Substitutions in a minibinder against HypA

The target is hydrogenase maturation factor HypA from Eggerthella.

Target sequence: MHEMALVHNVVEAVLEHAEDIGAKEVGAVLLTIGEGRDVVESFMQGLFAFLARGTVAERAKLVIRRVPYTVRCTCCGTVFPLNVRNASTWVCPHCAAERQYRLHAGMEFTIDRIQVVGDARLEQVG

Starting binder sequence: VENMSLEELLEYFKRELAGSEEGERFIELFKETIRFLKSRGYSEEEIRRFLIEFFEKHKEEIKKQ

The predicted pose of the binder on its target:
Amino acid sequence: MHEMALVHNVVEAVLEHAEDIGAKEVGAVLLTIGEGRDVVESFMQGLFAFLARGTVAERAKLVIRRVPYTVRCTCCGTVFPLNVRNASTWVCPHCAAERQYRLHAGMEFTIDRIQVVGDARLEQVG
Amino acid sequence: VENMSLEELLEYFKRELAGSEEGERFIELFKETIRFLKSRGYSEEEIRRFLIEFFEKHKEEIKKQ
């Protein structure tokens, strides 16, 4: 997935929200990004600032929370961490089922909150 | 670099990142970024300036990736 397209969607959502509530400046954008998403966090801020240039969100900070990549065993229901590059992690630690799991968490890309400067109300966006 | 075409700029980045598998991935990212920005109406000058600034700011991290 392309970081520029993702960040562009974030900028659009942030600006739409800021317009809806009459905000004069956006201070921060809180994001949740799963560790299964192949993005470089340090690039995200630069891309955001470029696309938001000249807007009320130009100086907003991206605050990124990462979510571990985890799966749920389809045999016993245990949630456990999985590293796709380490086959020893593909086994349920509770029941020893091999390769019998489905995604539980770690592929998220969501806007949790947009913080504005001033008296604008914070709303859940997502 | 400031007078290079976008194609020449990509070749410059390729030489700076030569010998790295991760560097080749980032060249593809830059190509996709160029395509996206052109579709959004950015001029070549705006795109060139962004890519140069972005590369200079992040080049050591890019080489490590």

All structures and binding effects here are computed, not measured, and may be mistaken.

1. Changing the binder's L to E at position 37, R to Y at 40 and E to K at 46 is predicted to hurt binding relative to the baseline, the best design so far, which here is the starting one. In the binder's second helix, L37 rests against target M4 and F50, while R40 hydrogen-bonds to target H8 and forms a salt bridge with target E12. E46, in the third helix, only grazes target F50. The mutant cannot be placed reliably on the target. A charge among nonpolar neighbors and a lost ion pair are both plausible costs.

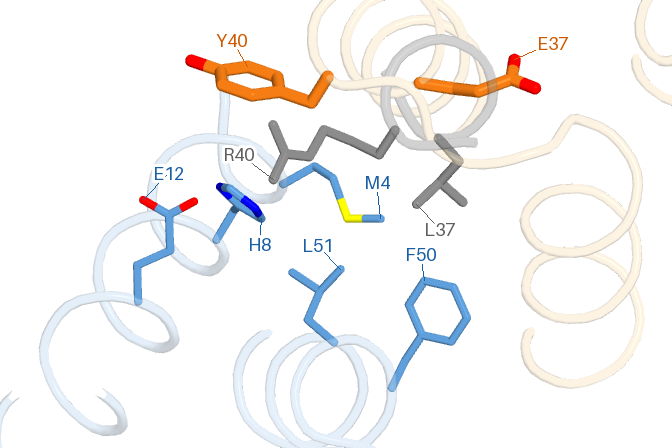
R to Y at 40 and L to E at 37 beside target M4, H8, E12, F50 and L51, with old side chains gray, new ones orange and target residues blue. Throughout, dashed lines are the polar contacts of just the one model drawn; the description keeps to bonds found in a majority of the models.

2. When L to T at position 29, R to S at 40 and F to V at 50 are introduced, the modelled complex is weaker. Binder L29, in the second helix, normally touches target F43, and binder F50, in the third, meets target L47 and F50. All three replacements are smaller, so they may leave gaps as well as giving up the polar contacts of binder R40. No dependable pose emerges to confirm this.

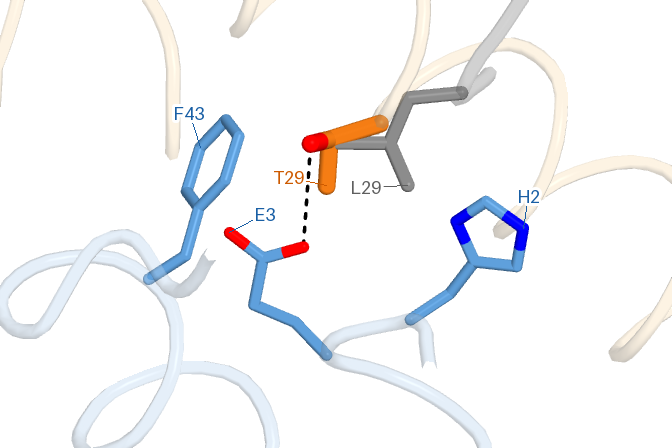
L to T at position 29, with target H2, E3 and F43.

3. F to I at position 50, H to M at 58 and E to H at 61 together produce weaker predicted binding. All lie in the binder's third helix, where H58 leans on target F43 and E61 hydrogen-bonds to target S42. Isoleucine keeps position 50 nonpolar but lacks the broad ring that meets target L47 and F50. The mutant's placement is uncertain, and the three effects cannot be separated.

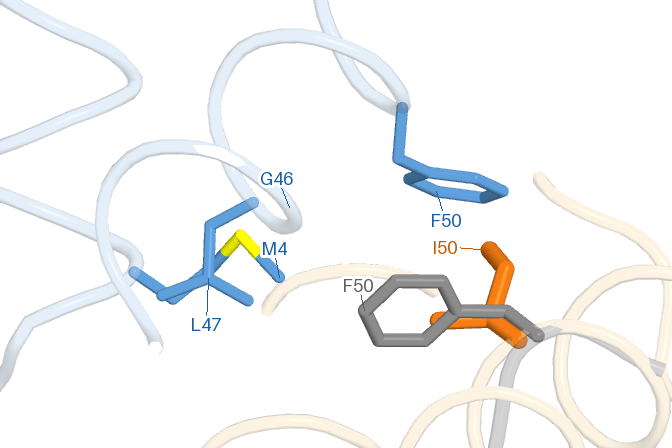
F to I at position 50, laid onto the earlier design's pose, with target M4, G46, L47 and F50.

4. The mutant with T to V at position 33, F to H at 50 and F to M at 54 is predicted to be a weaker binder than the baseline. Binder T33, in the second helix, contacts target M4, and binder F54, in the third, contacts target F43. Making one phenylalanine more polar and the other a flexible chain could loosen the fit against the target's nonpolar face, though the model finds no convincing arrangement to inspect.

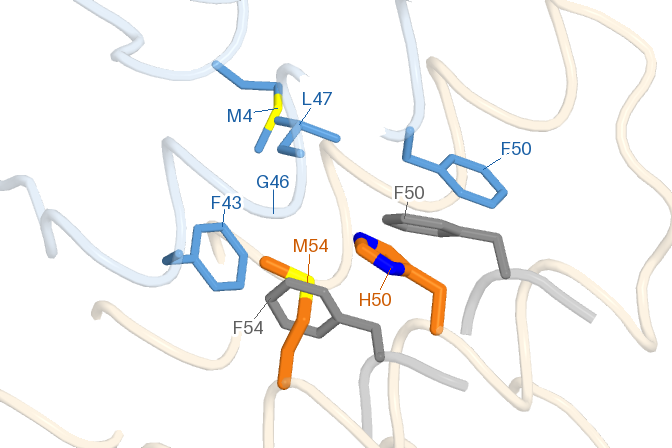
F to H at 50 and F to M at 54, with target M4, F43, G46, L47 and F50.

5. Changing R to M at position 25, E to D at 32 and F to E at 36 is expected to hurt binding. Along the binder's second helix, R25 pairs with target D38, E32 touches target H2, and F36 lies across target M4, A5 and H8. The mutant has no trustworthy pose. Methionine cannot make the salt bridge, and glutamate is probably a poor replacement for a ring covering a largely nonpolar patch.

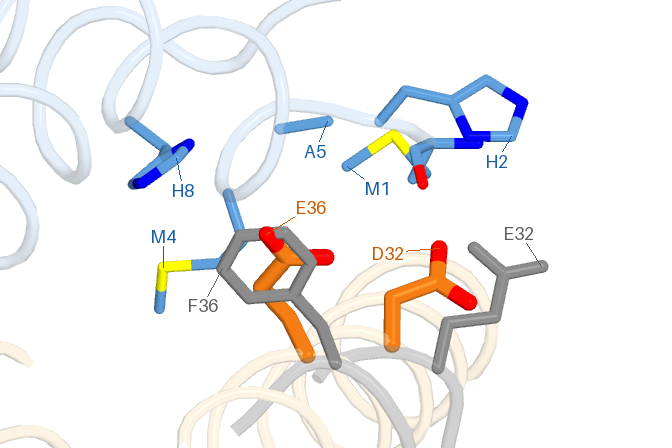
F to E at 36 and E to D at 32, with target M1, H2, M4, A5 and H8.

6. When H to T at position 58 is introduced alone, the predicted complex is about as tight as before. The binder's histidine reaches target F43, whereas the shorter threonine makes no lasting contact. That interaction therefore seems dispensable, a reminder that a residue can touch the target without contributing much. The baseline keeps H58.

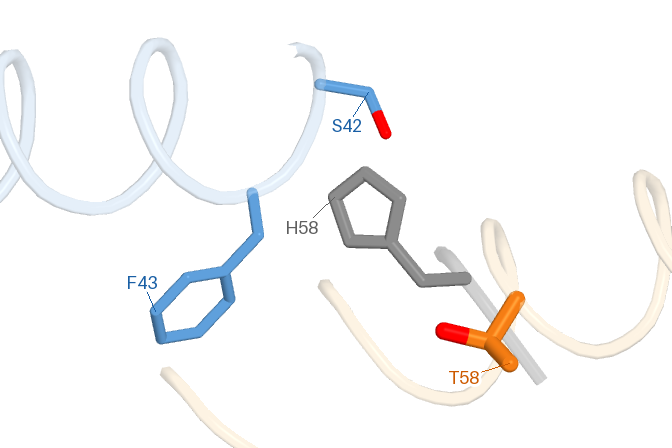
H to T at position 58, with target S42 and F43.

7. T to I at position 33, L to E at 37 and F to I at 50 produce weaker computed binding. In the baseline these binder residues collectively cover target M4, L47 and F50. The mutant adds bulk at the first site, charge at the second and branching at the third. Any of these might disturb the fit, and its position on the target is left unresolved.

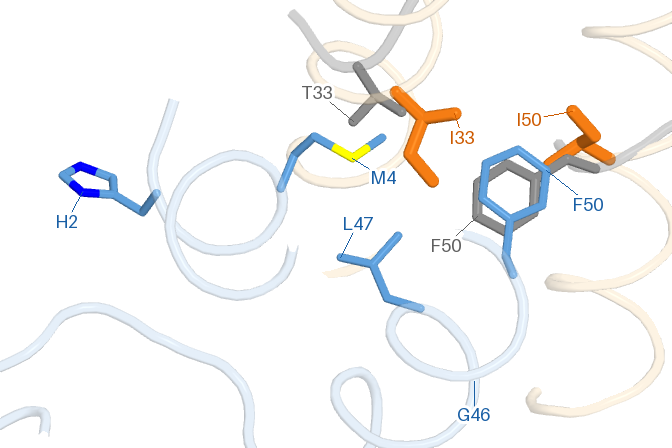
F to I at 50 and T to I at 33, with target H2, M4, G46, L47 and F50.

8. The mutant with L to E at position 29, L to V at 37 and F to Y at 50 is modelled as a weaker binder than the baseline. It puts an acid where binder L29 meets target F43, shortens the side chain facing target M4 and F50, and adds a hydroxyl to the ring beside target L47. Burying polar groups without partners is generally costly, which may apply here, but there is no reliable pose to check.

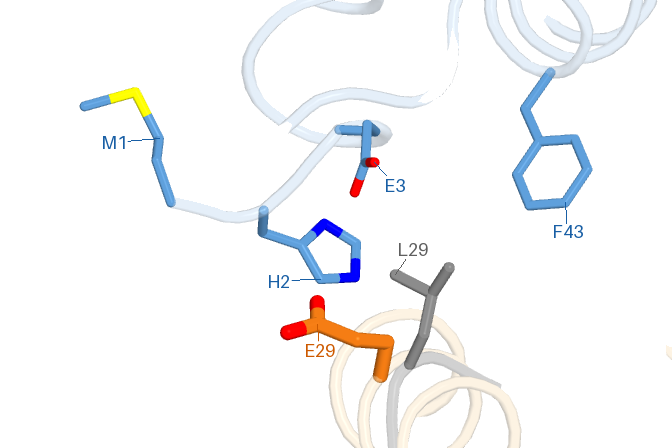
L to E at position 29, laid onto the earlier design's pose, with target M1, H2, E3 and F43.

9. Changing only L to K at position 37 is predicted to hurt binding. Binder L37 sits against target M4 and F50, and with lysine the model no longer settles on a clear complex. This single substitution shows that the position matters. Together with the glutamate and valine mutants, it suggests that the site suits leucine's shape and lack of charge.

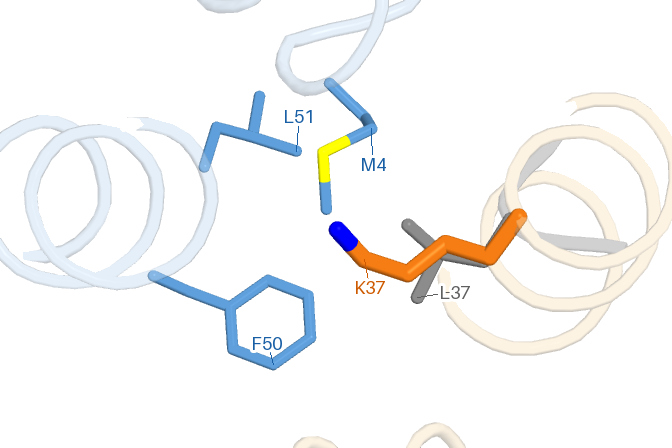
L to K at position 37, laid onto the earlier design's pose, with target M4, F50 and L51.

10. When V to I at position 1 is introduced, the predicted complex is much tighter. Neither residue, at the binder's loop-like tip, contacts the target consistently. Further along the chain, binder F36 gains contact with target M1, but the contacts do not explain how so remote a substitution has so large an effect. This mutant becomes the baseline, and its modelled contacts, which differ somewhat from the starting ones, are now the reference.

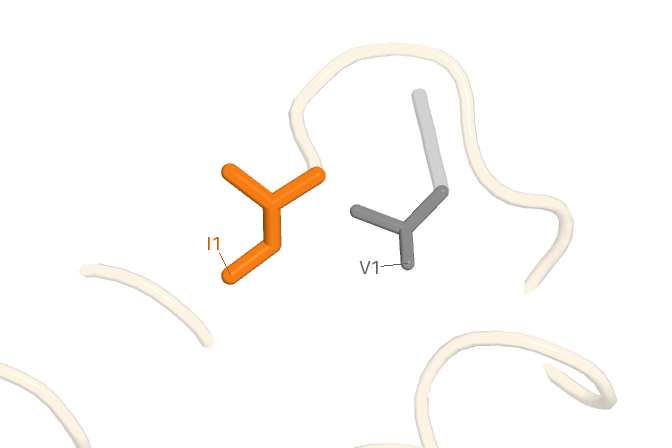
V to I at position 1, with no target residue close enough to be drawn.

11. T to A at position 33 produces much weaker predicted binding. In this baseline binder T33 touches both target M4 and F43, while alanine only brushes M4. The binder shifts: its L29 leaves target M4 and V40, its F26 trades target V40 for F43, and its R25 and E32 pick up target V40 and H2, respectively. In this sequence, the smaller side chain appears to let the second helix settle less favorably.

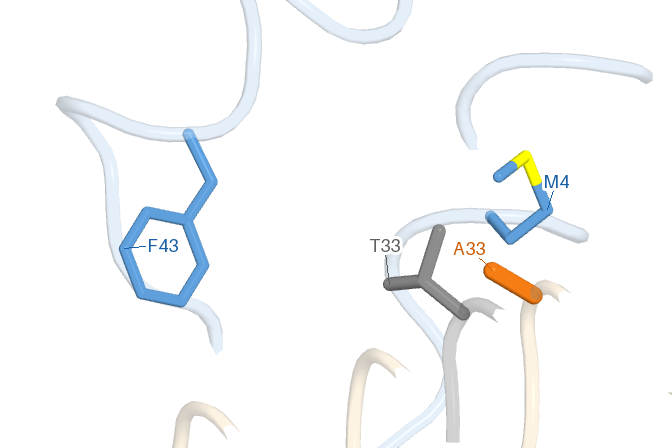
T to A at position 33, with target M4 and F43.

12. The mutant with R to E at position 25, L to F at 29 and F to W at 36 is predicted to be a far weaker binder than the baseline. Binder E25 places a negative charge near target D38, where arginine made a salt bridge. Binder F29 meets target L47 instead of M4, V40 and F43, and binder W36 keeps target H8 and reaches L51 but leaves M1, M4 and A5. In the shifted pose, binder H58 and I62 touch target F43 in place of binder F30 and T33. Repulsion and oversized rings may both contribute.

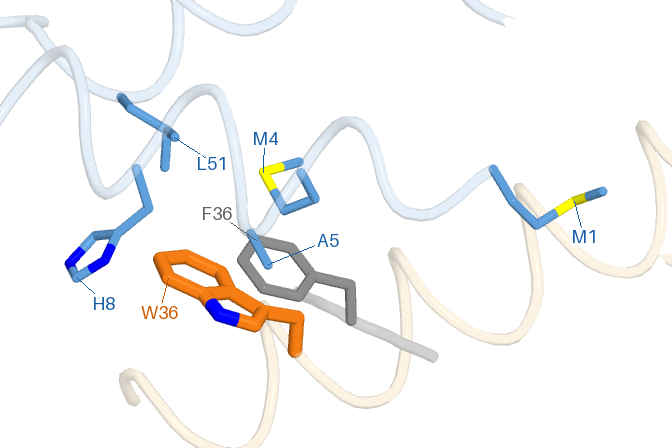
F to W at position 36, with target M1, M4, A5, H8 and L51.

13. Changing Y to F at position 12, E to M at 32 and R to L at 40 is expected to help binding. Binder position 12, in the first helix, stays clear of the target. Binder M32 keeps glutamate's contact with target M4 but gives up its hydrogen bond to the backbone of target M1. Binder R40 has no steady partner in this baseline, whereas L40 rests against target H8. Extra nonpolar contact may explain the gain, though no substitution is isolated. All three enter the baseline.

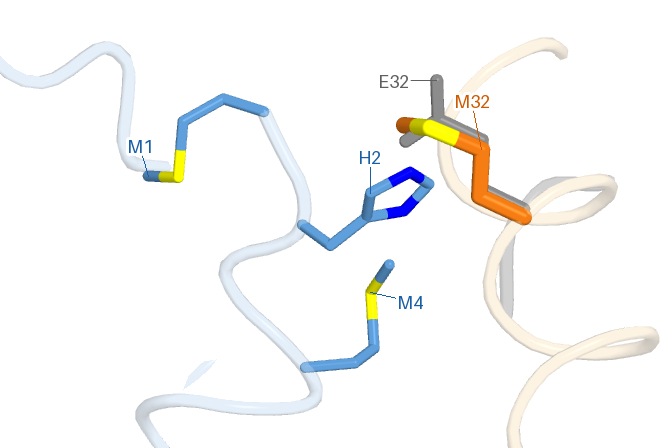
E to M at position 32, with target M1, H2 and M4.

14. When R to H at position 25, F to K at 30 and L to F at 40 are introduced, the modelled complex is much weaker. Binder R25 now pairs with target D38, hydrogen-bonds to the backbone of V39 and lies along V40, a combination that shorter, mostly neutral histidine is unlikely to match. Lysine brings charge to where binder F30 meets target F43, and phenylalanine adds bulk beside target H8. These remain possible causes, since the mutant's pose is uncertain.

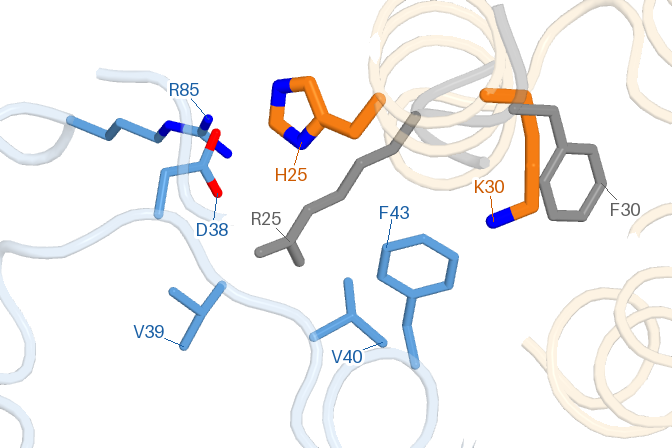
R to H at 25 and F to K at 30, with target D38, V39, V40, F43 and R85.

15. L to M at position 37, F to Y at 50 and F to Y at 54 produce much weaker computed binding. Binder L37 touches target F50, binder F50 nestles among target F43, G46, L47 and F50, and binder F54 covers target S42 and F43. Although these substitutions look conservative, no credible complex results. The snug site may have little room for added hydroxyls or a differently shaped chain.

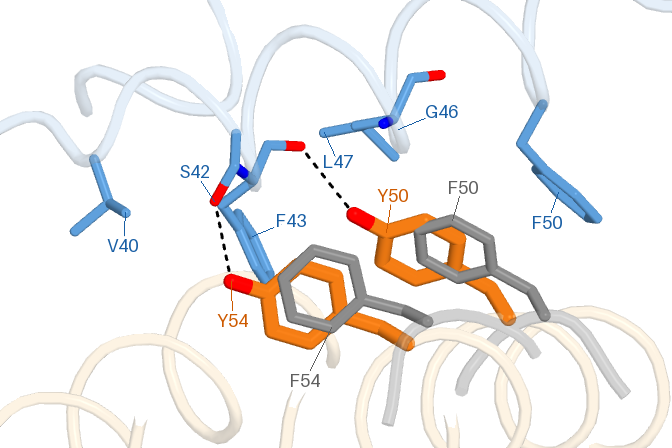
F to Y at 50 and at 54, with target V40, S42, F43, G46, L47 and F50.

16. The mutant with T to A at position 33, E to N at 53 and K to A at 64 is predicted to be a stronger binder than the baseline. Binder T33 here touches only target F43, while A33 reaches both M4 and F43. Binder N53 gives up a marginal contact with target R53, and binder position 64 has no stable contact either way. The same alanine was unfavorable in mutant 11, so its fit probably depends on the surrounding sequence, and the gain cannot be assigned to it alone. All three substitutions are carried forward.

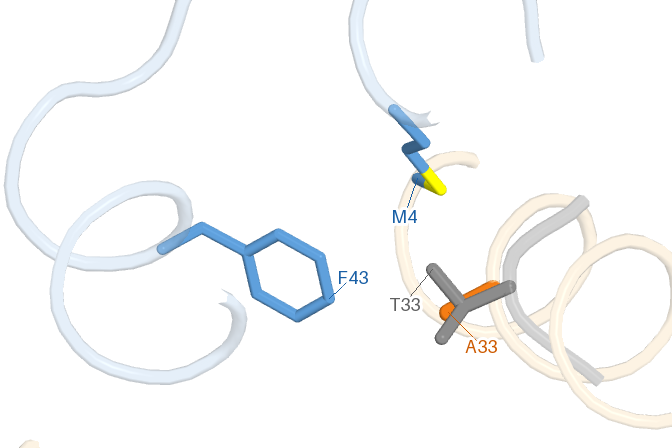
T to A at position 33, with target M4 and F43.

17. Changing E to R at position 46 is predicted to hurt binding badly. In this baseline binder E46 forms a salt bridge with target R53, whereas arginine makes only glancing contact with target F50 and R53. Replacing an attractive pair with like charges is the likely cause, consistent with the weaker prediction for the lysine-bearing mutant 1.

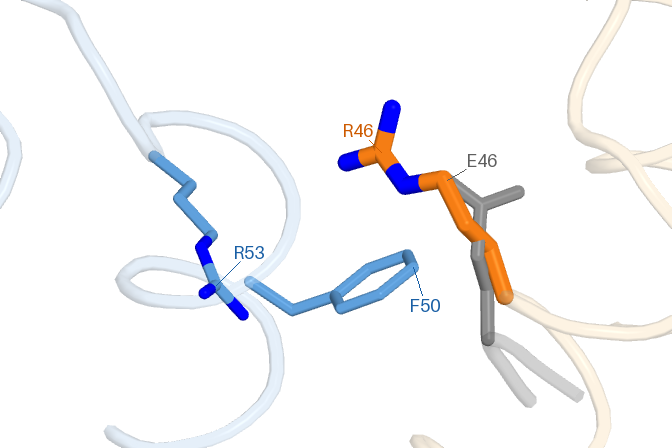
E to R at position 46, with target F50 and R53.

18. When F to L at position 30 is introduced, the computed complex is much weaker. Binder F30 sits firmly against target F43, which leucine scarcely reaches. Binder R25 also loses its salt bridge with target D38, and binder F36 loses target H8. Nonpolar character alone seems insufficient here: the full ring may help hold the second helix in place.

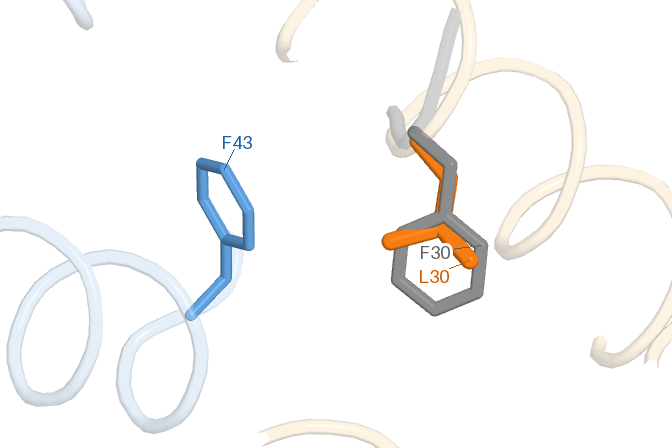
F to L at position 30, with target F43.

The best design overall is mutant 16. It has a confidently modelled interface and is predicted to bind far better than the starting binder.

Final binder sequence: IENMSLEELLEFFKRELAGSEEGERFIELFKMAIRFLKSLGYSEEEIRRFLINFFEKHKEEIKAQ

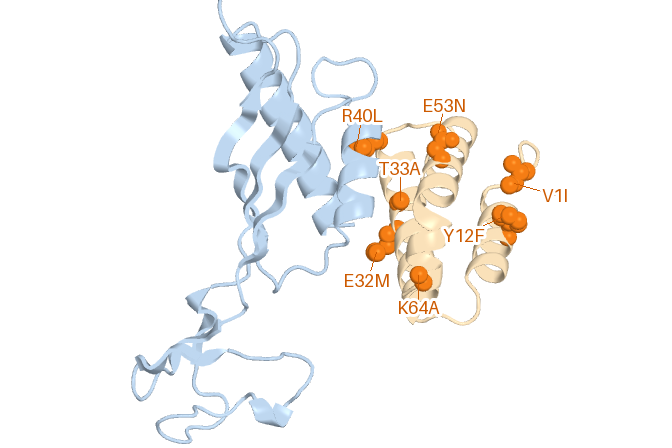
The whole final complex, with the target pale blue, the binder pale orange and side chains that differ from the start as orange spheres.

The predictions favor a closely fitted nonpolar surface on the binder's second and third helices. Binder F26, L29, F30, F50 and F54 together cover target V40, F43 and their neighbors, while binder L37, Y42 and F50 gather around target F50. Binder F36 and L40 cover the target's first helix near H8. Single substitutions support phenylalanine at binder position 30 and leucine at 37, whereas the case for the rings at 36, 50 and 54 rests on combined mutants. Alanine at 33 suits the final sequence but not every background.

At the edges, the predictions favor complementary charges, with binder R25 facing target D38 and binder E46 facing target R53. They argue against reversing those charges, putting charged or polar groups into the nonpolar center, or resizing its closely fitted side chains. Binder H58 appears replaceable, and isoleucine at binder position 1 is favored for reasons the contacts leave unexplained.